Target, a cupin domain protein from Clostridia: MKISFDTIAESAIENFKGGEGTFHVHMFQDMNNKIMRGRLVPGSSIGTHMHETNSEIIYVLSGVGTMEYEDTKEKLYPGDCHYCPQGATHSLSNEGSEDLIFFAVVPEHEH

Starting minibinder: GLTSEERAKLIVRELMGLPNEELVRAMAELTYRHAREELTEEEAQALADVKVIADAKKDSDPEFRRLYREYMREPIAAMVRAEEERQRRQ

The predicted pose of the binder on its target:
């Protein structure tokens, strides 16, 4: 089936996972996956968290993200794909001046 | 009266104040009603918001995660079937 994010209600969540500012998201979720289009406005972030039962794949569509992954920090540009394996810890922030827009999938590994 | 947006925020606050089992049962019922297109605009917005917020609870609260897996399986399957049926008619 097709997922049309524009037809899914956008949520605007403050301080998501202990981060800064507002996280905007269109999210489709079933028992196996969370599938989303996310947006972090300048200065906002998704706070540090560990993927205990799942993993995450993040593909940057536009803007520039700052990814803290375990003990590393790196920039993600449009076309870059970040993979957070099960058991790993990461956070994502927008330290730039334009919206960071990304596609993400969070597959569940424990049922 | 309150606007639709203000009502959605009140619903979210009320839901997120519930104990784990009551929250999951409410999410399950709202998901069934969403699949049947029986939600008001503010209820649909509140459900969308709570799903995102509850993601953090699944990460930090093993009891909530276990209850979610138990109660949400059938409502989510119903939602997926309803969406597939809508796409076949479109």
């Amino acid at each position: 089936m097709k997922i049309s994010f524009d037809t899914i209600a956008e949520s605007a969540i403050e301080n998501f996972k202990g981060g800064e500012g507002t996280f905007h998201v269109h999210m489709f979720q079933d028992m196996n996956n969370k599938i989303m289009r996310g947006r972090l406005v300048p200065g906002s972030s998704i706070g540090t968290h560990m993927h205990e039962t799942n993993s995450e794949i993040i593909y940057v569509l536009s803007g520039v993200g700052t990814m803290e992954y375990e003990d590393t920090k790196e920039k993600l540009y449009p076309g870059d794909c970040h993979y957070c394996p099960q058991g790993a810890t990461h956070s994502l922030s927008n330290e730039g001046s334009e919206d960071l827009i990304f596609f993400a999938v969070v597959p569940e590994h424990e049922h | 009266g309150l606007t639709s947006e203000e009502r959605a925020k009140l619903i979210v606050r009320e839901l997120m104040g519930l104990p784990n089992e009551e929250l999951v049962r409410a999410m399950a019922e709202l998901t069934y009603r969403h699949a049947r297109e029986e939600l008001t605009e503010e209820e649909a917005q509140a459900l969308a918001d709570v799903k995102v917020i509850a993601d953090a609870k699944k990460d930090s609260d093993p009891e909530f995660r276990r209850l979610y897996r138990e109660y949400m399986r059938e409502p989510i399957a119903a939602m997926v079937r309803a969406e597939e049926e809508r796409q076949r008619r479109q």

All structures and binding effects here are computed predictions, untested in the lab.

## Step 1: Positions 55, 68 and 76

Q: What happens when the binder takes Asp55Ala, Tyr68Ser and Ile76Asn together?

A: The combination is expected to hurt badly. Ala55 packs against target Met27 and Lys34 but gives up salt bridges to Lys17 and Lys34. Ser68 loses the hydrogen bond to target Gln29, and Asn76 loses the packing against Asp30 and Met31. Any of these losses could matter. The starting design remains the parent sequence.

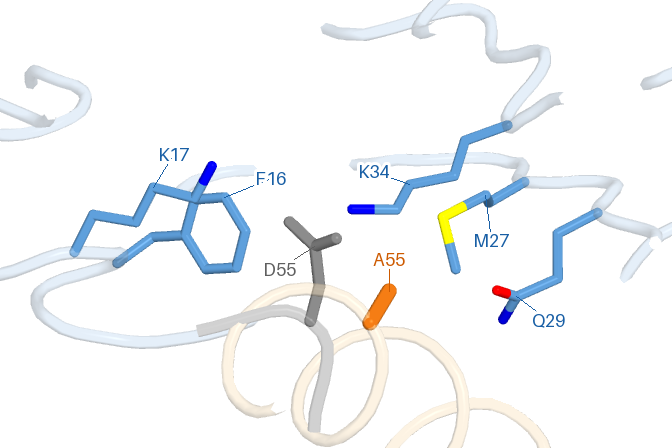
Asp55Ala, with the old side chain gray, the new one orange, and target residues including Lys17, Met27 and Lys34 blue. Dashes in these pictures mark polar contacts in a single prediction; the description keeps to bonds found in a majority of the models.

## Step 2: Position 65

Q: How does the binder fare with Arg65Gln?

A: Predicted binding suffers greatly. Arginine forms a salt bridge with target Glu52 and rests against Thr53, whereas the shorter, neutral glutamine only grazes Thr53. Lost charge or reach probably accounts for the damage.

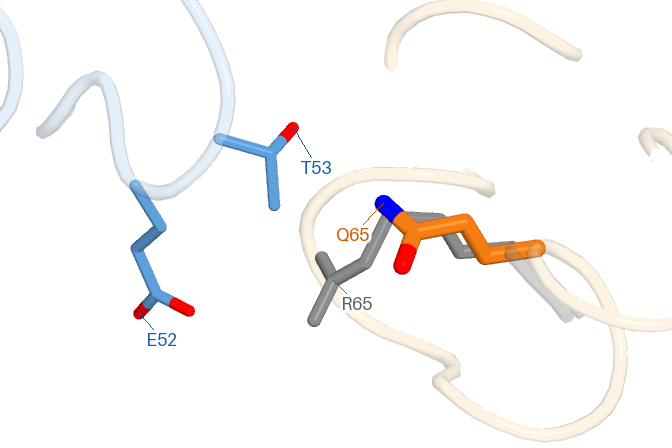
Arg65Gln beside target Glu52 and Thr53.

## Step 3: Position 69

Q: What does Arg69His do, one turn along the binder's fourth helix?

A: It is expected to hurt severely. Arginine pairs with target Glu108, hydrogen-bonds to the Glu110 backbone and packs against Met31 and Glu110. The histidine variant cannot be placed reliably on the target, so its contacts are unknown.

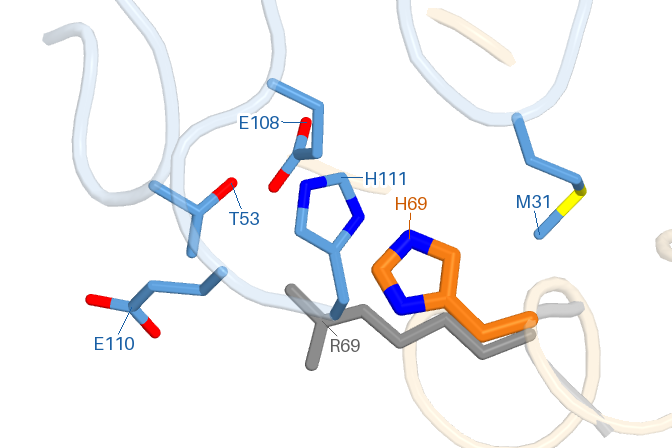
Arg69His laid onto the parent's pose, near target Met31, Glu108 and Glu110.

## Step 4: Position 51

Q: What comes of Lys51Gln in the binder's third helix?

A: This substitution is expected to help. Lysine only skims target Met27 and Gln29, while glutamine's amide hydrogen-bonds to Gln29. That bond may explain the gain, even as binder Ile76 loses touch with target Met31. Gln51 joins the parent sequence.

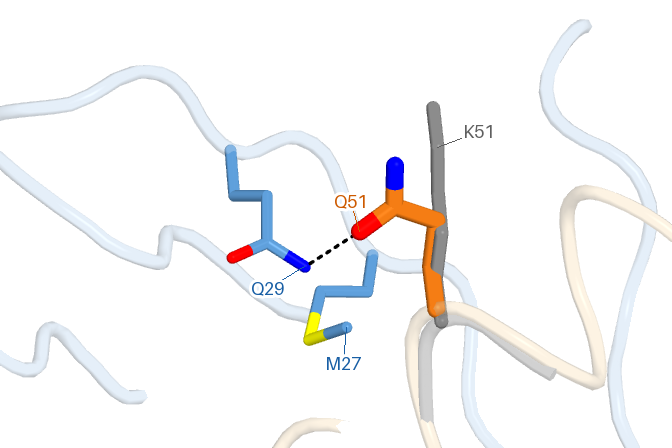
Lys51Gln near target Met27 and Gln29.

## Step 5: Position 29

Q: Does Glu29Ala in the binder's second helix matter?

A: Essentially no change is predicted. Neither side chain makes lasting contact with the target, and the parent sequence keeps Glu29.

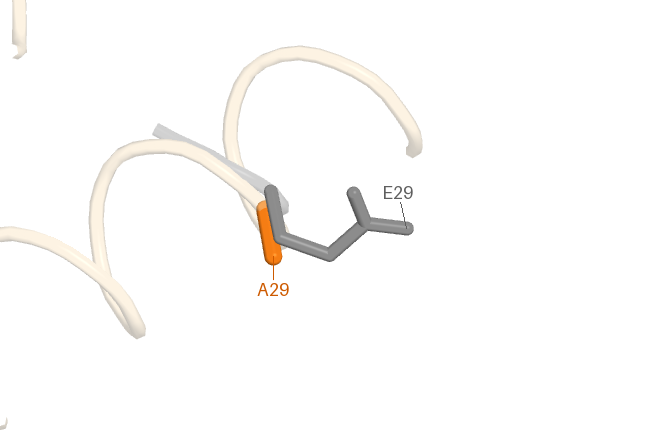
Glu29Ala, with no target residue close enough to draw.

## Step 6: Positions 51, 52 and 87

Q: How does the binder respond to Gln51Phe, Val52Phe and Gln87Arg?

A: Together they are expected to hurt a great deal. Phe51 leans on target Gln29 without the former hydrogen bond. Phe52 keeps valine's hydrophobic partners and adds target Met36, while Arg87 gains a hydrogen bond to target Ser4 but leaves Met1. Binder Ile53 also separates from target Ile13. The rings may be too bulky, though no single substitution can be blamed.

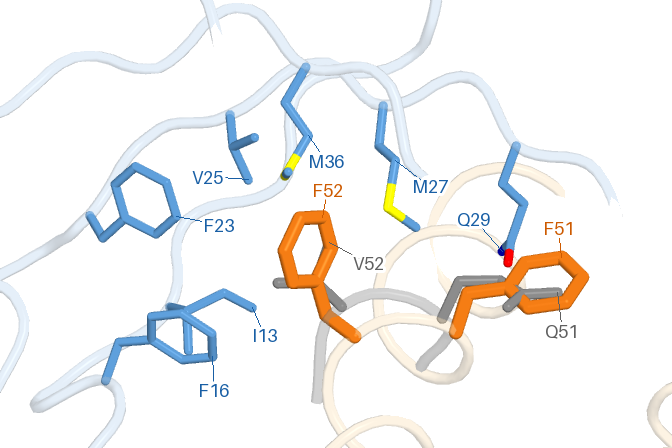
Val52Phe and Gln51Phe among target Ile13, Phe16, Val25, Met27, Gln29 and Met36.

## Step 7: Position 84

Q: What if Glu84Gln removes a charge from the binder?

A: The expected effect is neutral. Both side chains lie against target Met1, a contact that apparently needs no charge. Glu84 stays.

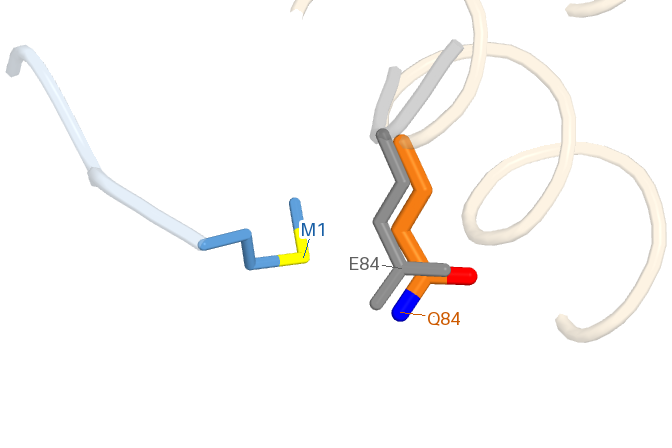
Glu84Gln next to target Met1.

## Step 8: Position 49

Q: What if Asp49Arg reverses a charge on the binder?

A: The reversal is expected to hurt sharply. Aspartate hydrogen-bonds to target Ser11 through both backbone and side chain. Arginine keeps the backbone bond and reaches the backbone of target Ala12, but the side-chain bond to Ser11 disappears, as does binder Gln45's bond to the target's Glu10 backbone. A long side chain seems to disturb this close polar network.

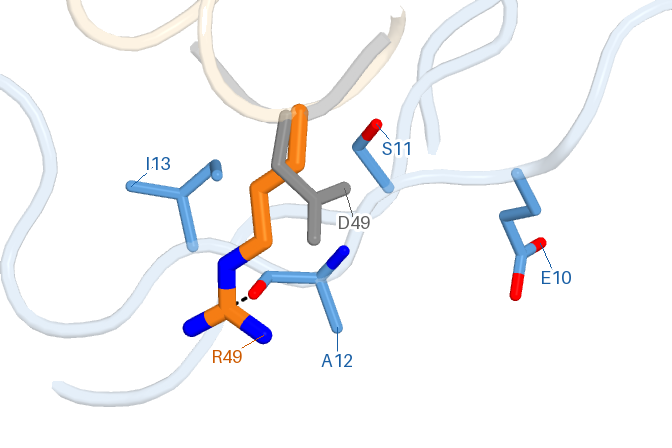
Asp49Arg alongside target Glu10, Ser11, Ala12 and Ile13.

## Step 9: Position 56

Q: How does adding a hydroxyl through Ala56Ser affect the binder?

A: Predicted binding holds steady. Alanine packs against target Lys17, and serine only brushes Phe16 and Lys17, suggesting that this packing contributes little. The parent sequence retains Ala56.

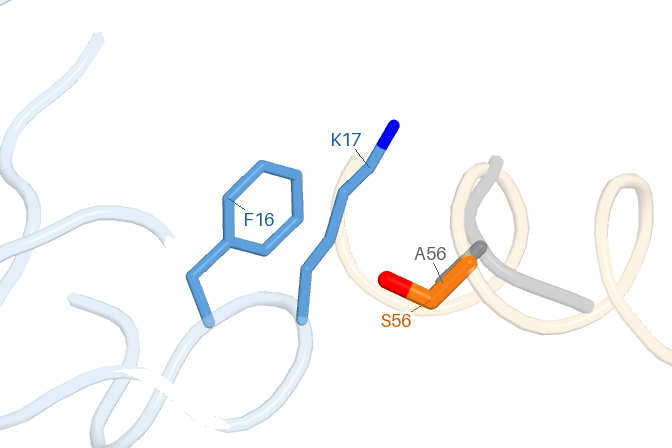
Ala56Ser near target Phe16 and Lys17.

## Step 10: Position 49

Q: What about Asp49Glu, which lengthens the binder's side chain at the same charge?

A: It is expected to hurt. Glutamate preserves the backbone bond to target Ser11 and packs against Ile13, but loses the side-chain bond to Ser11. Charge alone appears insufficient, and aspartate's shorter reach probably suits the serine better.

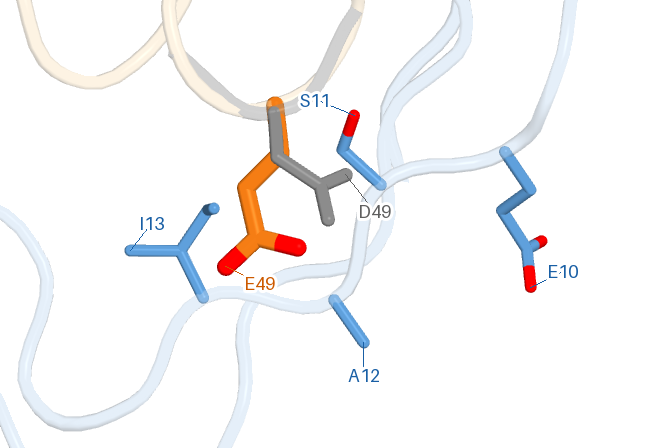
Asp49Glu beside target Ser11 and Ile13.

## Step 11: Positions 48, 49 and 52

Q: Where do Ala48Asn, Asp49Leu and Val52Tyr leave the binder?

A: They are expected to hurt heavily. Positions 48 and 49 lose their hydrogen bonds to target Ser11, although Tyr52 still covers valine's hydrophobic patch. Binder Gln45, Gln51 and Ile53 lose contacts too. This suggests that the third helix sits less well, without showing which substitution is responsible.

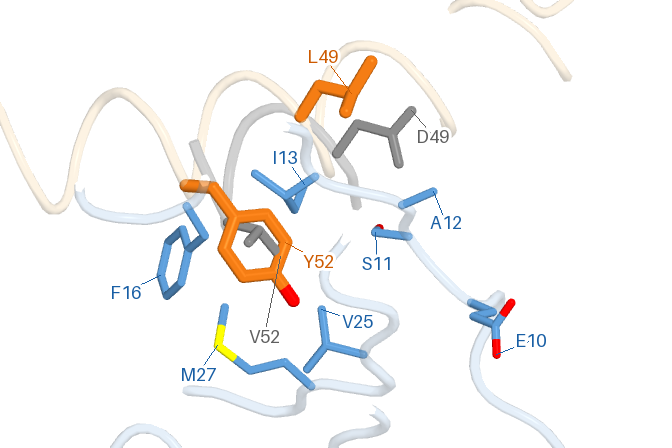
Val52Tyr and Asp49Leu with target Ser11, Ile13, Phe16, Val25 and Met27.

## Step 12: Position 58

Q: What is the effect of Lys58Met on the binder?

A: Methionine is expected to help. It makes no stable target contact, whereas lysine hydrogen-bonds to target Gln29, so the local contacts don't explain the gain. Elsewhere, binder Arg69 gains a hydrogen bond to target Thr53, and binder Ile76 returns to target Met31. Relief of repulsion is also possible, since Lys58 lies near target Lys34 in the starting model. Met58 enters the parent sequence.

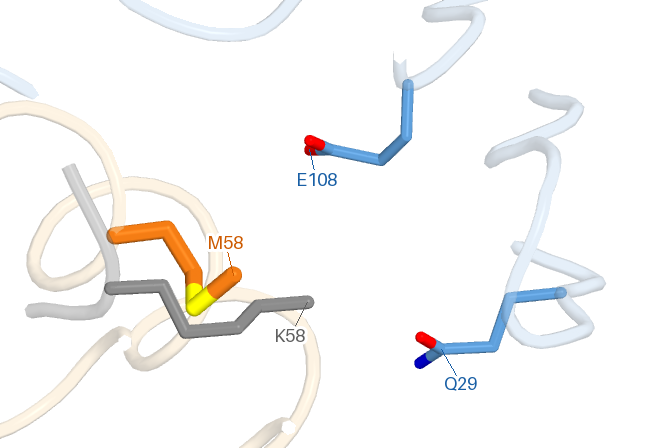
Lys58Met with target Gln29 and Glu108.

## Step 13: Position 59

Q: Does the extra length of Asp59Glu change anything for the binder?

A: It is expected neither to help nor to hurt. Either acid forms a salt bridge with target Lys17, and glutamate's added packing against Lys17 and His49 brings no evident benefit. Asp59 remains.

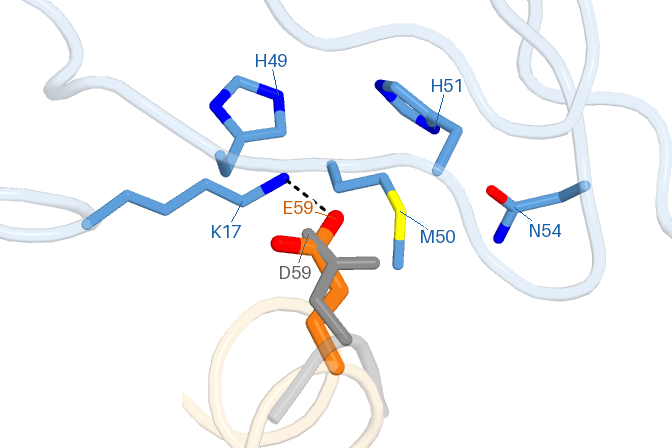
Asp59Glu near target Lys17 and His49.

## Step 14: Position 84

Q: How does the hydrophobic substitution Glu84Leu suit the binder?

A: Modelled binding is about the same. Leucine rests on target Met1 just as glutamate and glutamine do, so this contact seems indifferent to polarity. The substitution is not kept.

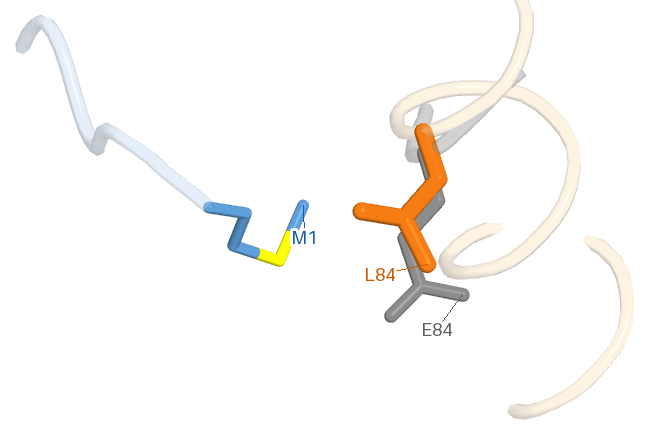
Glu84Leu beside target Met1.

## Step 15: Positions 55, 58 and 83

Q: What follows from combining Asp55Val, Met58Glu and Glu83Tyr in the binder?

A: The set is expected to help. Val55 gives up salt bridges to target Lys17 and Lys34 and packs against Phe16, Met27 and Lys34, while Glu58 takes over the pairing with Lys34. Tyr83 leaves target Met1 to pack against Phe28 and hydrogen-bond with Thr7 and the Ser4 backbone. Binder Val80 also meets target Phe28.

Covering more nonpolar surface while still pairing with target Lys34 plausibly explains the gain, but the contributions cannot be separated. All three pass into the parent sequence.

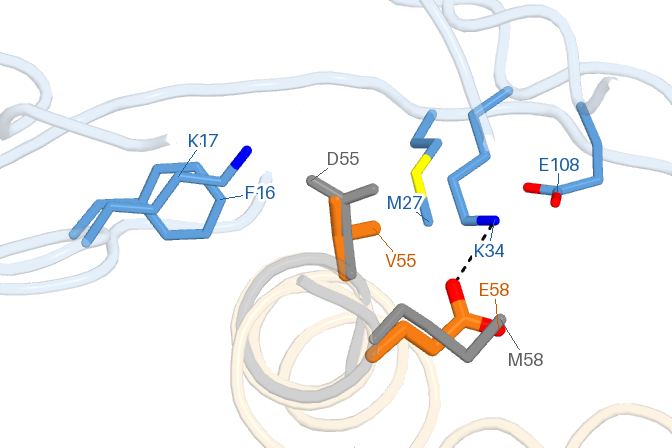
Asp55Val and Met58Glu with target Phe16, Lys17, Met27 and Lys34.

## Step 16: Position 51

Q: What happens if Gln51Lys restores the binder's original residue?

A: No real difference is expected. In this parent sequence, glutamine no longer hydrogen-bonds to target Gln29, and both side chains merely skirt Met27 and Gln29. Its earlier advantage seems to depend on its surroundings. Gln51 is retained.

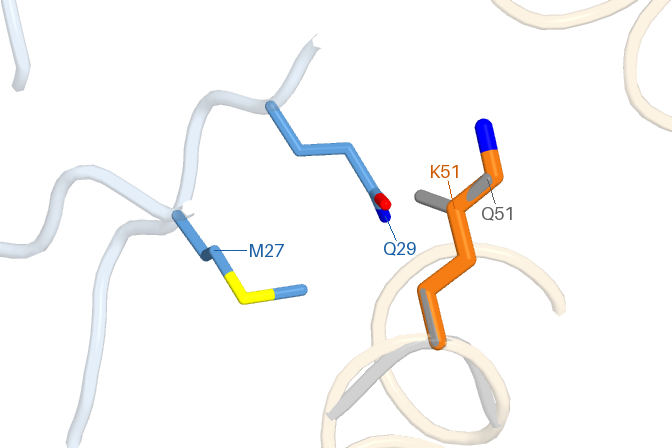
Gln51Lys near target Met27 and Gln29.

## Step 17: Position 69

Q: How does the binder do with Arg69Ser?

A: Its predicted binding is roughly unchanged. Serine loses the salt bridge to target Glu108 and the hydrogen bonds to Thr53 and Glu110, and hardly reaches Met31 and His111. The contacts don't explain why this is tolerated when histidine, in an earlier parent sequence, is not. Arg69 stays.

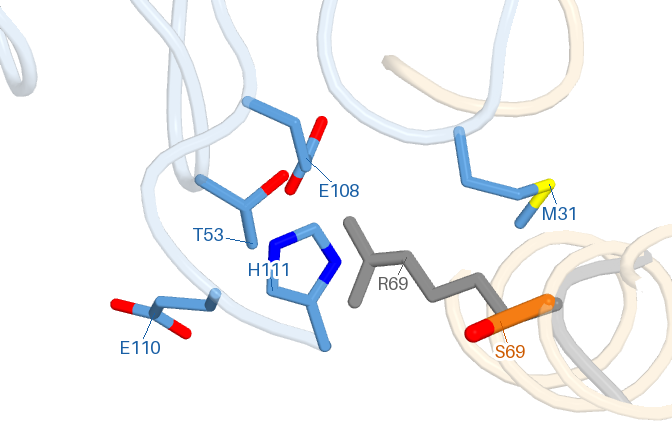
Arg69Ser with target Met31, Thr53, Glu108, Glu110 and His111.

## Step 18: Position 65

Q: What does Arg65Lys mean for the binder?

A: The swap is expected to be neutral. Lysine lacks the salt bridge to target Glu52 but packs against Thr53 and hydrogen-bonds to it. Given glutamine's result, a long, positive side chain may matter more than that particular bridge, though the parent sequences differ. Arg65 is kept.

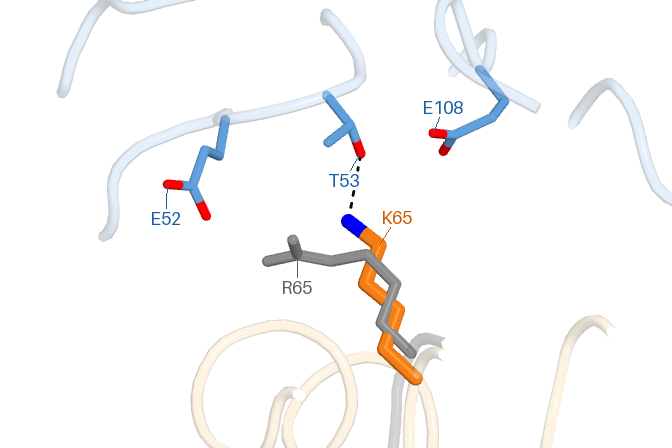
Arg65Lys near target Glu52, Thr53 and Glu108.

## Step 19: Positions 45, 49 and 69

Q: How do Gln45Phe, Asp49Asn and Arg69Glu play out in the binder?

A: As a group, they are expected to hurt. Phe45 trades a hydrogen bond to the target's Glu10 backbone for packing against Ala9. Asn49 loses the side-chain bond to target Ser11 and bonds to the Ala12 backbone instead. Glu69 drops arginine's polar contacts and brings negative charge toward an acidic patch, while binder Arg65 loses its bridge to target Glu52. The individual costs are unresolved, and the parent sequence stands.

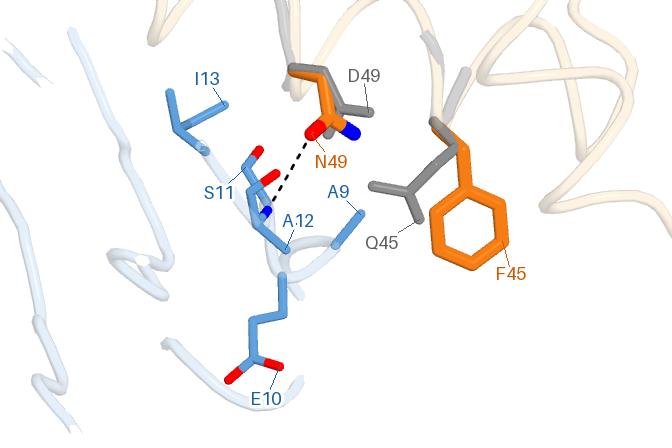
Asp49Asn and Gln45Phe along target Ala9, Glu10, Ser11, Ala12 and Ile13.

## What this target wants

The best design comes from step 15. It carries Lys51Gln, Asp55Val, Lys58Glu and Glu83Tyr, and is predicted to bind far better than the starting design.

Final sequence: GLTSEERAKLIVRELMGLPNEELVRAMAELTYRHAREELTEEEAQALADVQVIAVAKEDSDPEFRRLYREYMREPIAAMVRAYEERQRRQ

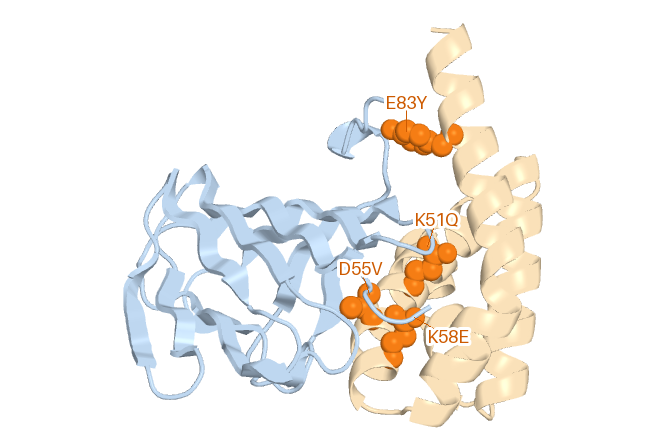
The final complex, with the target pale blue, the binder pale orange and side chains that differ from the start as orange spheres.

The predictions favor a closely fitted third helix. Binder Gln45, Ala48 and Asp49 hydrogen-bond along target Glu10 and Ser11, and every variant replacing Asp49 fares worse. Compact hydrophobic residues, binder Val52 and Val55, together cover target Ile13, Phe16, Val25 and Met27. Beside them, acids at binder positions 58 and 59 pair with target Lys34 and Lys17.

On the binder's fourth helix, the favored design has a long, positive side chain at 65 near target Glu52 and Thr53. Tyr68 and Ile76 meet the target's Gln29 to Met31 stretch, and Val80 and Tyr83 meet target Phe28. Support for binder positions 52, 55, 68, 76 and 83, and for Glu58, comes only from combined substitutions. Position 84 is tolerant, and Arg69 appears replaceable by serine despite its contacts.

The predictions argue against longer side chains at binder position 49, glutamine at 65 and histidine at 69, and, less certainly, against aromatic rings at 52.